Target, a Kazal-like domain-containing protein from Elapidae: PFLIEASCKNYIAISALWSPVCGTDEKTYSNKCFLCLRNHNRETDIKLIFEDEYCKNYPSKICTLEYRAHCGSDGKTYSNRCAFCNAYIKSGRKLRLRYFGQCVKFEDAED

Starting design, an 89-residue minibinder: SLTMKEQIAMQIYILLDEIAKAQGEEPEKSGSLKLSDEEIKEKLQELVDKINSGKASEEIKDKFKELVFMYAFYKNDPEILKILEQVPQ

Predicted starting complex, target first:
């Protein structure tokens, strides 16, 4: 009874895994399949965020004080886009945006 | 390195944390990722209750629906999807 649109068929293998992706609508999706389904169901064209494009106007010496958490692939919570993108550039463009929000830590989680 | 069941548990704790923070409340300390199916269903019901009390944003509701789909898929049990009938939309 799971209904996956035919155009999202290539993502069926990852639909059961939490492998978050960030959309250009500034929202986090549990995986690429759910982004695809959202686009189909709501007739939108939300794209994946790519850090090079997202951070193209950085680094910046002046950041807004707006709090909008970004969880990086390094496990650190960045307070906003500016903080994340400055760190992305300083990392040699290796830092990834894992999801929007505070990074959550668990006592019994393993790497 | 997390099992799929542990990923379900992690997503539950993330959603509960987001709801608590949106309400100006202290989030509960995150528990073990090693939840039984009964514990997972209890936590999904807690999320339903918070959604129905108006404590969840539209984004949280969307993530909840994705979570229920992933858990139902993991269990290969479409009866789990009936949880979605308990939330508006």
């Amino acid at each position: 009874p799971f209904l996956i649109e035919a155009s999202c068929k290539n993502y069926i293998a990852i639909s059961a895994l939490w492998s978050p992706v960030c959309g250009t609508d500034e929202k986090t999706y549990s995986n690429k399949c759910f982004l695809c389904l959202r686009n189909h169901n709501r007739e939108t064209d939300i794209k994946l965020i790519f850090e090079d494009e997202y951070c193209k106007n950085y680094p910046s010496k002046i950041c807004t004080l707006e709090y909008r958490a970004h969880c990086g692939s390094d496990g650190k919570t960045y307070s906003n886009r500016c903080a994340f993108c400055n760190a992305y550039i300083k990392s040699g463009r290796k830092l990834r945006l894992r999801y929007f929000g505070q990074c959550v830590k668990f006592e019994d989680a393993e790497d | 390195s997390l099992t799929m069941k542990e990923q379900i548990a992690m997503q539950i704790y993330i959603l509960l944390d987001e709801i608590a923070k949106a309400q100006g409340e202290e989030p509960e300390k995150s528990g073990s990722l090693k939840l039984s199916d009964e514990e997972i269903k209890e936590k999904l019901q807690e999320l339903v209750d918070k959604i129905n009390s108006g404590k969840a944003s539209e984004e949280i509701k969307d993530k909840f629906k994705e979570l229920v789909f992933m858990y139902a898929f993991y269990k290969n049990d479409p009866e789990i999807l009936k949880i979605l009938e308990q939330v508006p939309q």

The binder met the site with its first helix, the following loop and its third helix. The first helix lay against target Trp18, Val104 and Phe106, and the loop followed the target's tail from Phe106 to Ala109. The third helix covered target Ala16, Ser30 and Phe34, beside the target's basic Lys27, Arg38 and Arg42.

All structures and binding effects here were computed, and would need confirming by experiment. Each candidate was made from the best binder so far, the parent sequence, and compared with it.

## Candidate 1: Lys63Arg

My guess from the prediction was that Lys63Arg, in the third helix, greatly strengthened binding. Lysine had only grazed target Thr28, whereas arginine rested against it, and binder Glu59 gained a hydrogen bond to that threonine's backbone. The broader guanidinium group probably seated the helix better against the target strand. This mutation was carried forward.

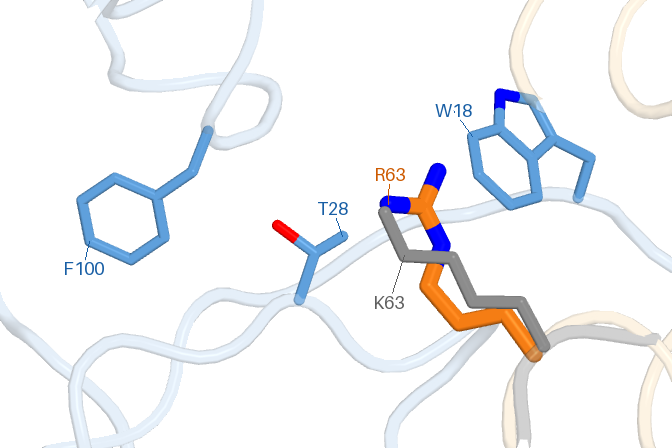
Lys63Arg, with the old side chain in gray, the new one in orange, and target Trp18, Thr28 and Phe100 in blue. Each close-up shows one of several predicted models, with close polar atoms joined by dashes; the discussion ignores those that don't recur across predictions.

## Candidate 2: Glu66Val

As a result of Glu66Val, much predicted affinity was lost. This third-helix glutamate had hydrogen-bonded to target Ser30, backbone included, lain against target Phe34 and formed a salt bridge with target Arg38. Valine can supply none of those polar bonds, a likely reason that no reliable bound structure emerged. The parent sequence stayed.

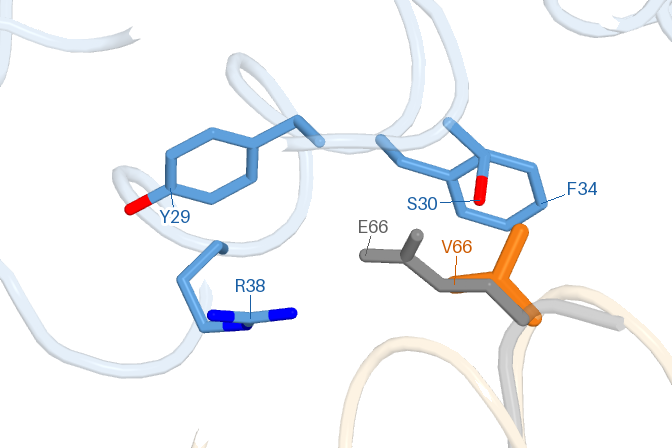
Glu66Val laid onto the parent sequence's pose, with target Tyr29, Ser30, Phe34 and Arg38.

## Candidate 3: Glu66Ser

The bottom line on Glu66Ser was far poorer predicted binding. Again the binder could not be placed with confidence. Serine can hydrogen-bond, but it is uncharged and was presumably too short to link target Ser30 and Arg38. Glutamate was retained.

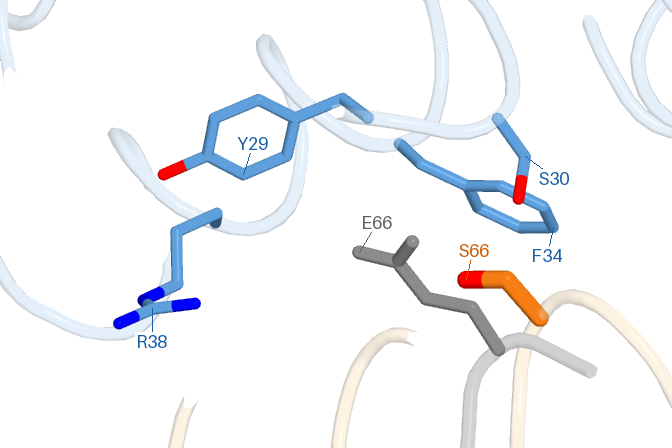
Glu66Ser beside target Tyr29, Ser30, Phe34 and Arg38.

## Candidate 4: Asp62Gln

My reading of the model was that Asp62Gln weakened binding. The third-helix aspartate had formed salt bridges with target Arg38 and Arg42, while neutral glutamine only brushed Arg38. Binder Glu66 also lost its bridge to that arginine, suggesting that these charges worked as a network. The mutation was dropped.

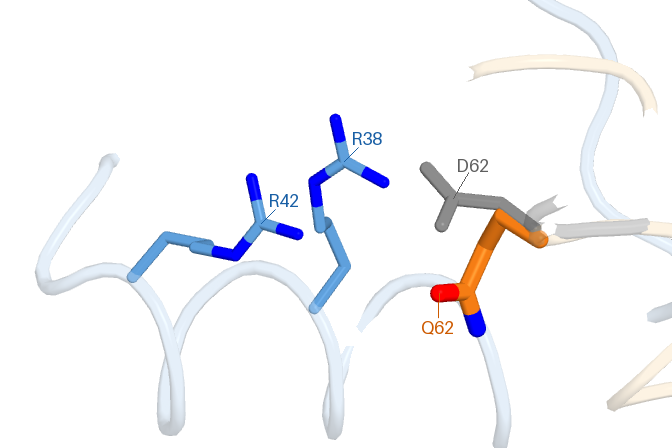
Asp62Gln with target Arg38 and Arg42.

## Candidate 5: Glu66Arg

With Glu66Arg, computed affinity fell sharply. The bound arrangement was too uncertain to read, though a positive charge would be expected to repel target Arg38. Hydrophobic, small polar and basic replacements had all fared badly, pointing to a need for glutamate's charge and reach. The parent sequence was unchanged.

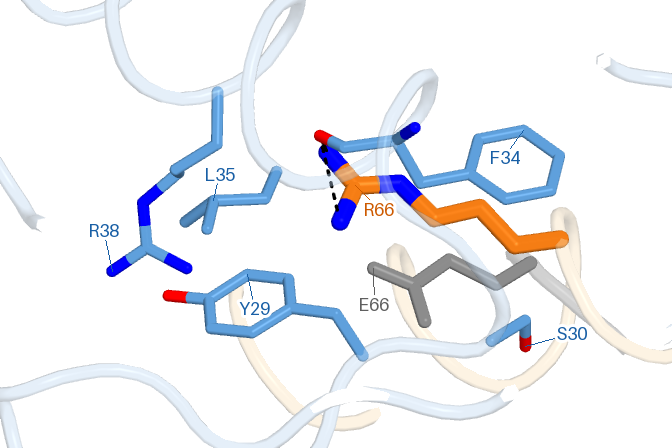
Glu66Arg among target Tyr29, Ser30, Phe34, Leu35 and Arg38.

## Candidate 6: Gln7Lys

The verdict on Gln7Lys, in the first helix, was poorer predicted binding. Lysine still touched target Trp18 but lacked glutamine's hydrogen bond to its backbone. Binder Met70 also lost contact with target Ala16. A new hydrogen bond from binder Gln11 to target Ser30 apparently did not compensate, and glutamine stayed.

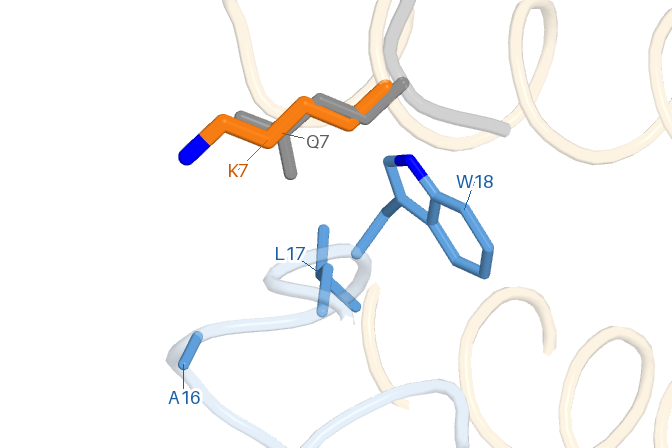
Gln7Lys beside target Ala16, Leu17 and Trp18.

## Candidate 7: Asp62Asn

My guess from the computation was that Asp62Asn weakened binding. Asparagine hydrogen-bonded to target Arg38, but the salt bridges to target Arg38 and Arg42 disappeared, as did the bridge made by binder Glu66. Since asparagine nearly matches aspartate in shape, charge was probably what both amide replacements lacked. Aspartate was kept.

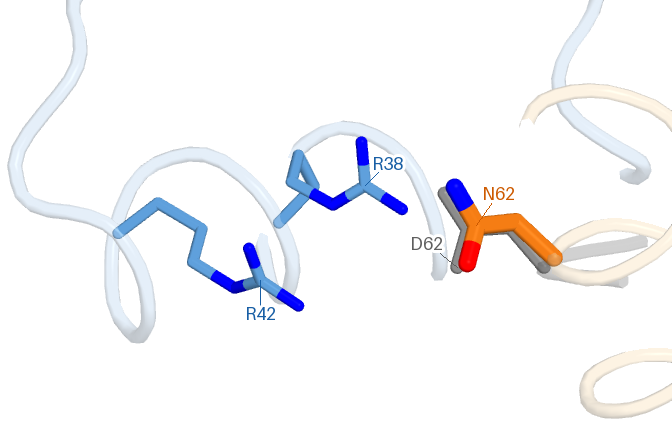
Asp62Asn with target Arg38 and Arg42.

## Candidate 8: Met4Leu

As a result of Met4Leu, predicted affinity was neither appreciably gained nor lost. Either side chain, early in the first helix, lay against target Ala16 and Leu17, so the two hydrophobic residues seemed interchangeable. New contacts of binder Met70 with target Trp18 and binder Phe73 with target Phe2 brought no evident benefit, and methionine remained.

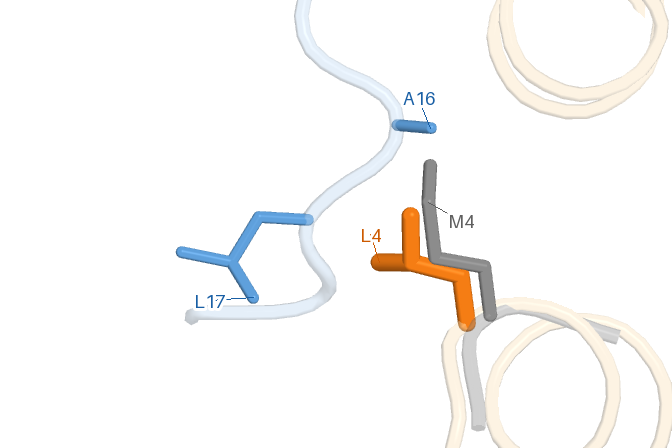
Met4Leu next to target Ala16 and Leu17.

## Candidate 9: Gly31Asp

The bottom line on the loop mutation Gly31Asp was poorer modelled binding. Glycine had shared a main-chain hydrogen bond with target Glu107, whereas aspartate merely skimmed target Glu107 and Asp108. Binder Leu33 lost its backbone bond to target Asp108, and binder Asp17 left target Val104, although binder Met70 reached target Trp18. Repulsion from the acidic tail plausibly displaced the loop. The mutation was discarded.

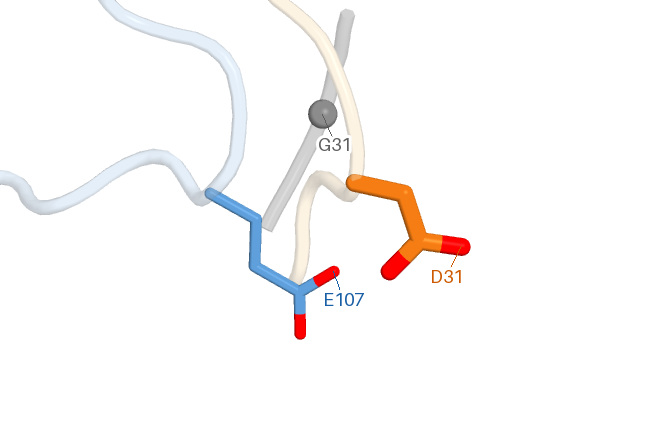
Gly31Asp beside target Glu107.

## Candidate 10: Gln7Asn

I took the prediction to mean that Gln7Asn weakened binding. Like lysine, asparagine kept contact with target Trp18 but missed the hydrogen bond to its backbone. That bond seemed to require both an amide and sufficient length, so the parent sequence kept glutamine.

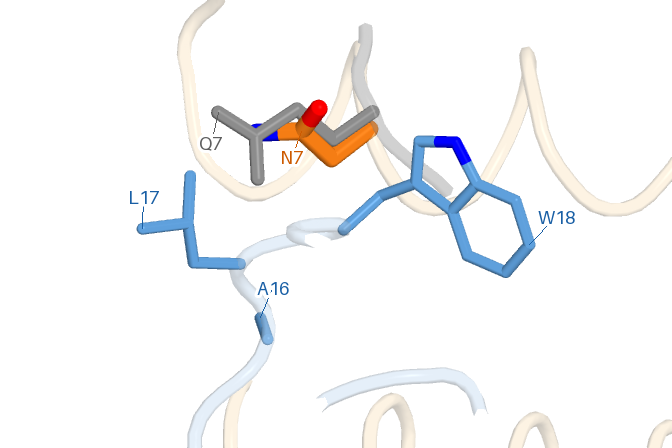
Gln7Asn with target Ala16, Leu17 and Trp18.

## Candidate 11: Gln11Leu and Leu33Tyr

With Gln11Leu and Leu33Tyr together, a great deal of predicted affinity was lost. In the first helix, leucine preserved the contact with target Trp18. In the loop, tyrosine still met target Phe106 but gave up target Ala109 and the backbone bond to target Asp108. Binder Asp17 also parted from target Val104. The bulky ring may have disturbed the loop, but neither mutation was tested alone, and neither was kept.

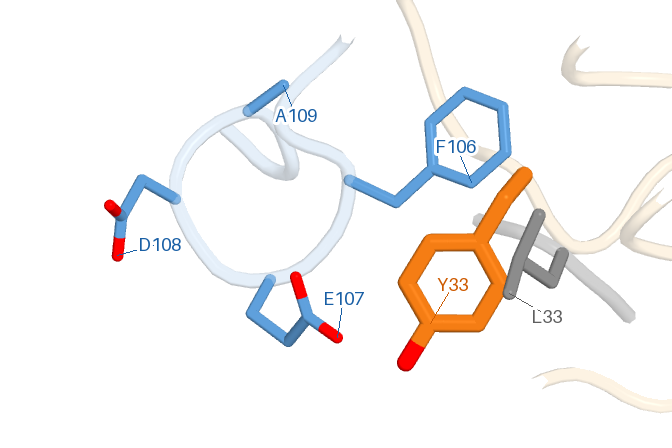
Leu33Tyr with target Phe106, Glu107, Asp108 and Ala109.

## Candidate 12: Tyr13Asp

Tyr13Asp, in the first helix, came down to poorer computed binding. Aspartate still touched target Phe106, and backbone hydrogen bonds appeared from binder Gly31 to target Lys105 and binder Lys34 to target Asp108. The contacts alone thus did not explain the loss, though a small charged group is probably a poorer partner for phenylalanine than an aromatic ring. Tyrosine stayed.

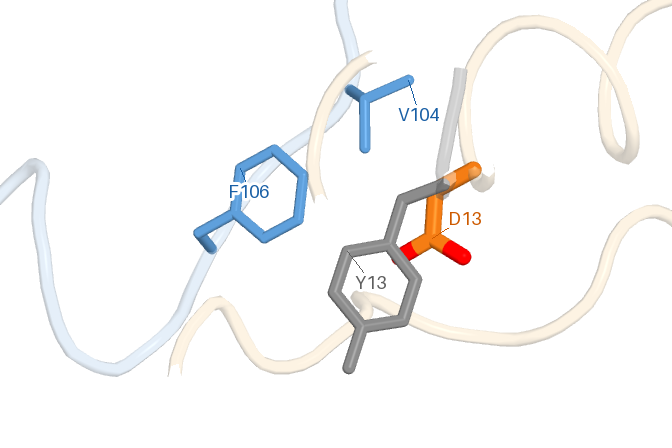
Tyr13Asp near target Val104 and Phe106.

## Candidate 13: Glu66Ser and Phe73Ala

My guess from the model was that Glu66Ser with Phe73Ala greatly weakened binding. The third helix lost its glutamate along with a ring that had touched target Ile14 in the parent sequence, and no dependable complex emerged. Glu66Ser alone had already been very damaging, so the effect of Phe73Ala remained unknown. Both were dropped.

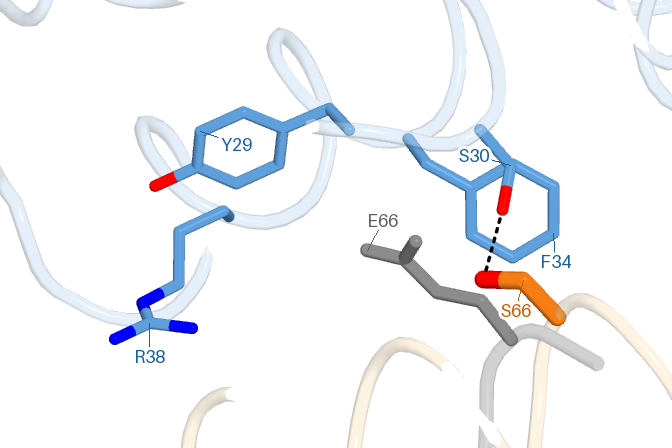
Glu66Ser with target Tyr29, Ser30, Phe34 and Arg38.

## Candidate 14: Lys21Glu and Gly31Ala

As a result of Lys21Glu and Gly31Ala, predicted affinity was gained. In the first helix, lysine had simply leaned on target Tyr67, while glutamate touched and hydrogen-bonded to target Tyr67 and Gln102. In the loop, alanine preserved the main-chain bond with target Glu107, unlike aspartate earlier, and added contact with target Phe106. Binder Lys34 gained a backbone bond to target Asp108. Either mutation could have supplied the benefit, and both entered the parent sequence.

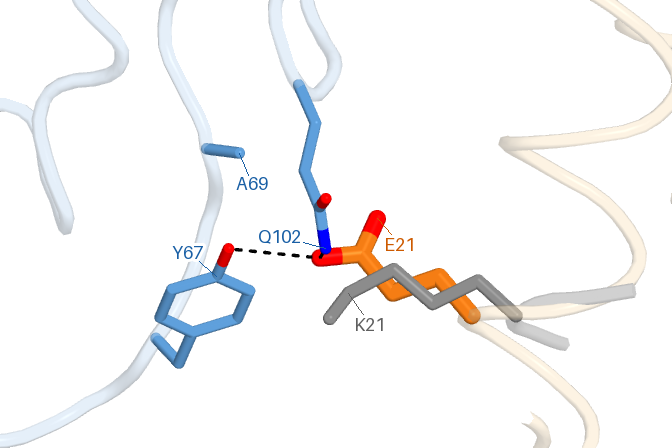
Lys21Glu with target Tyr67, Ala69 and Gln102.

## Candidate 15: Glu59Gly

The bottom line on Glu59Gly was poorer predicted binding. Glutamate had lain along target Lys27 and hydrogen-bonded to the backbone of target Thr28, but glycine made no lasting contact. Its flexibility may also have loosened the third helix. The mutation was not kept.

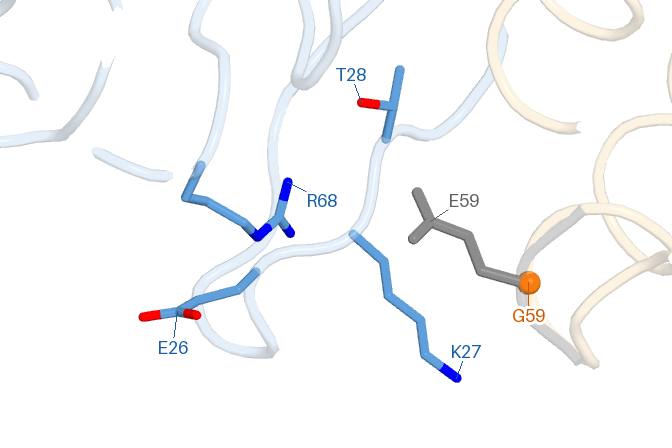
Glu59Gly near target Glu26, Lys27, Thr28 and Arg68.

## Candidate 16: Glu18Tyr

My reading of the prediction was that Glu18Tyr, in the first helix, strengthened binding. Glutamate had scarcely reached target Phe100 and Gly101, whereas tyrosine settled against Gly101 and hydrogen-bonded to target Arg68. Glycine leaves the backbone exposed, which probably suited a flat ring. Binder Glu21 lost its close fit against target Tyr67 and its interactions with target Gln102, apparently an affordable trade. This candidate became the parent sequence.

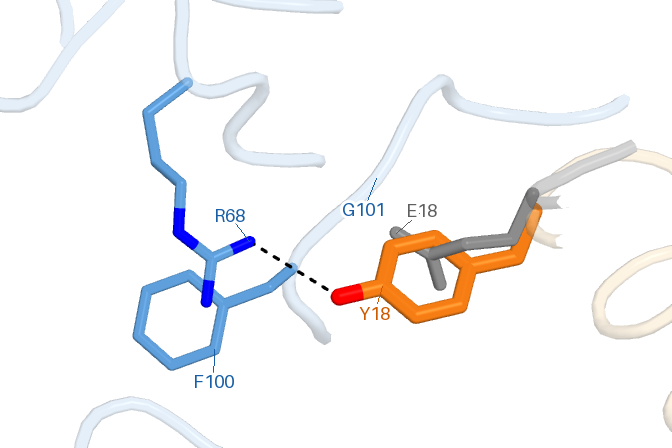
Glu18Tyr with target Arg68, Phe100 and Gly101.

## Candidate 17: Met10Gln and Tyr13Phe

After Met10Gln and Tyr13Phe, both in the first helix, computed affinity stayed about level. Glutamine kept methionine's contacts with target Trp18 and Phe106 and added a hydrogen bond to the tryptophan. Phenylalanine still met target Phe106, suggesting that this contact needed no hydroxyl. Binder Phe69 lost touch with target Phe34, perhaps offsetting any gain. Neither mutation was adopted.

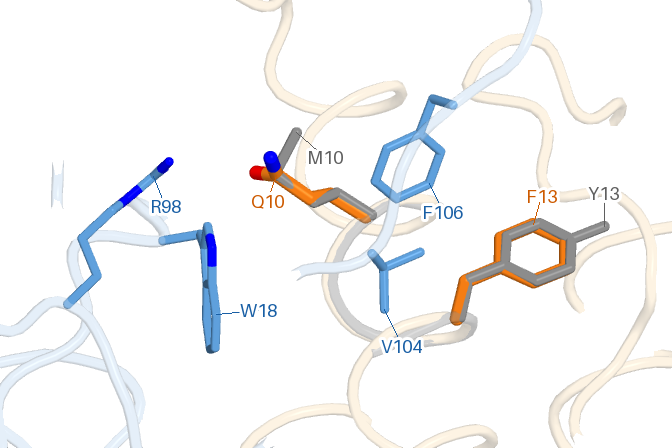
Met10Gln and Tyr13Phe with target Trp18, Arg98, Val104 and Phe106.

## Candidate 18: Met10Gln

The verdict on Met10Gln alone was essentially unaffected predicted binding. Glutamine touched target Phe106 but no longer target Trp18. Binder Phe69 again left target Phe34, while binder Glu21 regained its hydrogen bond to target Gln102. The position seemed to tolerate a polar side chain of similar length without profiting from it, and methionine stayed.

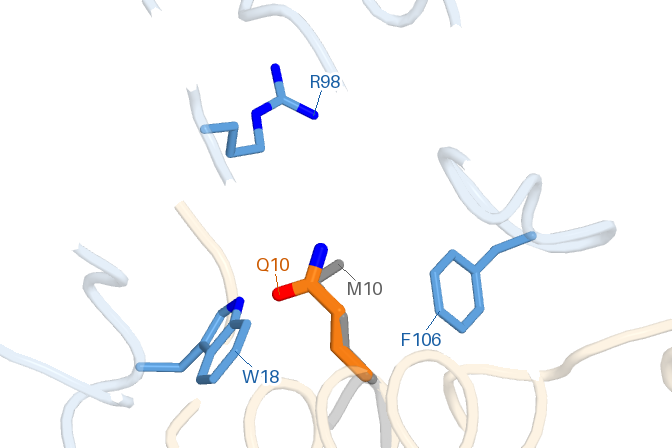
Met10Gln with target Trp18, Arg98 and Phe106.

## Candidate 19: Gln11Glu and Tyr13Phe

My guess from the computation was that Gln11Glu with Tyr13Phe greatly weakened binding. Glutamate stayed against target Trp18 and added a hydrogen bond to it, and phenylalanine still met target Phe106. Binder Met70 shifted from target Ala16 and Leu17 to target Ser30, binder Met4 reached target Leu17, and binder Glu21 bonded to target Gln102.

These contacts did not readily explain so large a loss. Because Tyr13Phe had been tolerated alongside Met10Gln, I suspected the cost of burying a charge at position 11, although Gln11Glu was never isolated. Both mutations were dropped.

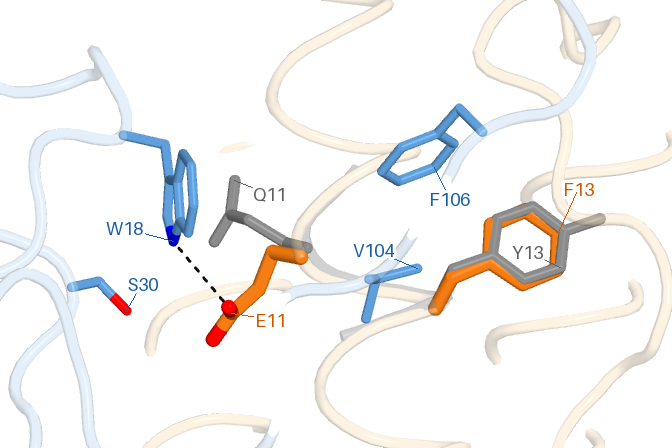
Gln11Glu and Tyr13Phe with target Trp18, Ser30, Val104 and Phe106.

## The final design and what the target favored

The best design was candidate 16, which carried Glu18Tyr, Lys21Glu, Gly31Ala and Lys63Arg. It was predicted to bind far better than the starting design, with a confidently modelled interface.

Final sequence: SLTMKEQIAMQIYILLDYIAEAQGEEPEKSASLKLSDEEIKEKLQELVDKINSGKASEEIKDRFKELVFMYAFYKNDPEILKILEQVPQ

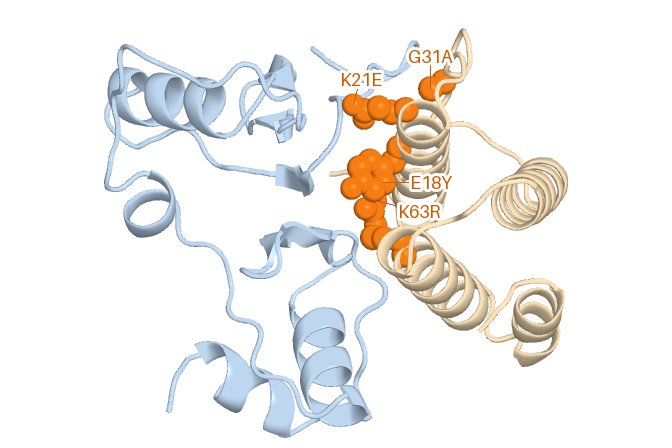
The whole final complex, with the target in pale blue, the binder in pale orange and side chains that differ from the start as orange spheres.

In the binder's third helix, the predictions favored acids facing the target's basic residues. Glu66 was especially sensitive, linking target Ser30, Phe34 and Arg38. Binder Asp62 appeared to need its charge for target Arg38 and Arg42, while binder Glu59 and Arg63 held the strand around target Thr28.

In the first helix, they favored Gln7 for reaching the backbone of target Trp18, an aromatic ring at position 13 against target Phe106, and tyrosine at position 18 by target Arg68 and Gly101. Binder positions 4 and 10 accepted replacements of similar size. Along the target's tail, the preferred binder loop kept its backbone hydrogen bonds, with leucine at 33 and a small uncharged residue at 31. Binder Ala31 and Glu21 were supported only as a pair.

The predictions argued against removing the binder's acids at 59, 62 or 66, replacing Gln7 with lysine or asparagine, or placing aspartate at 13 or 31. Replacing binder Gln11 or enlarging Leu33 also looked risky, though that evidence came only from paired mutations.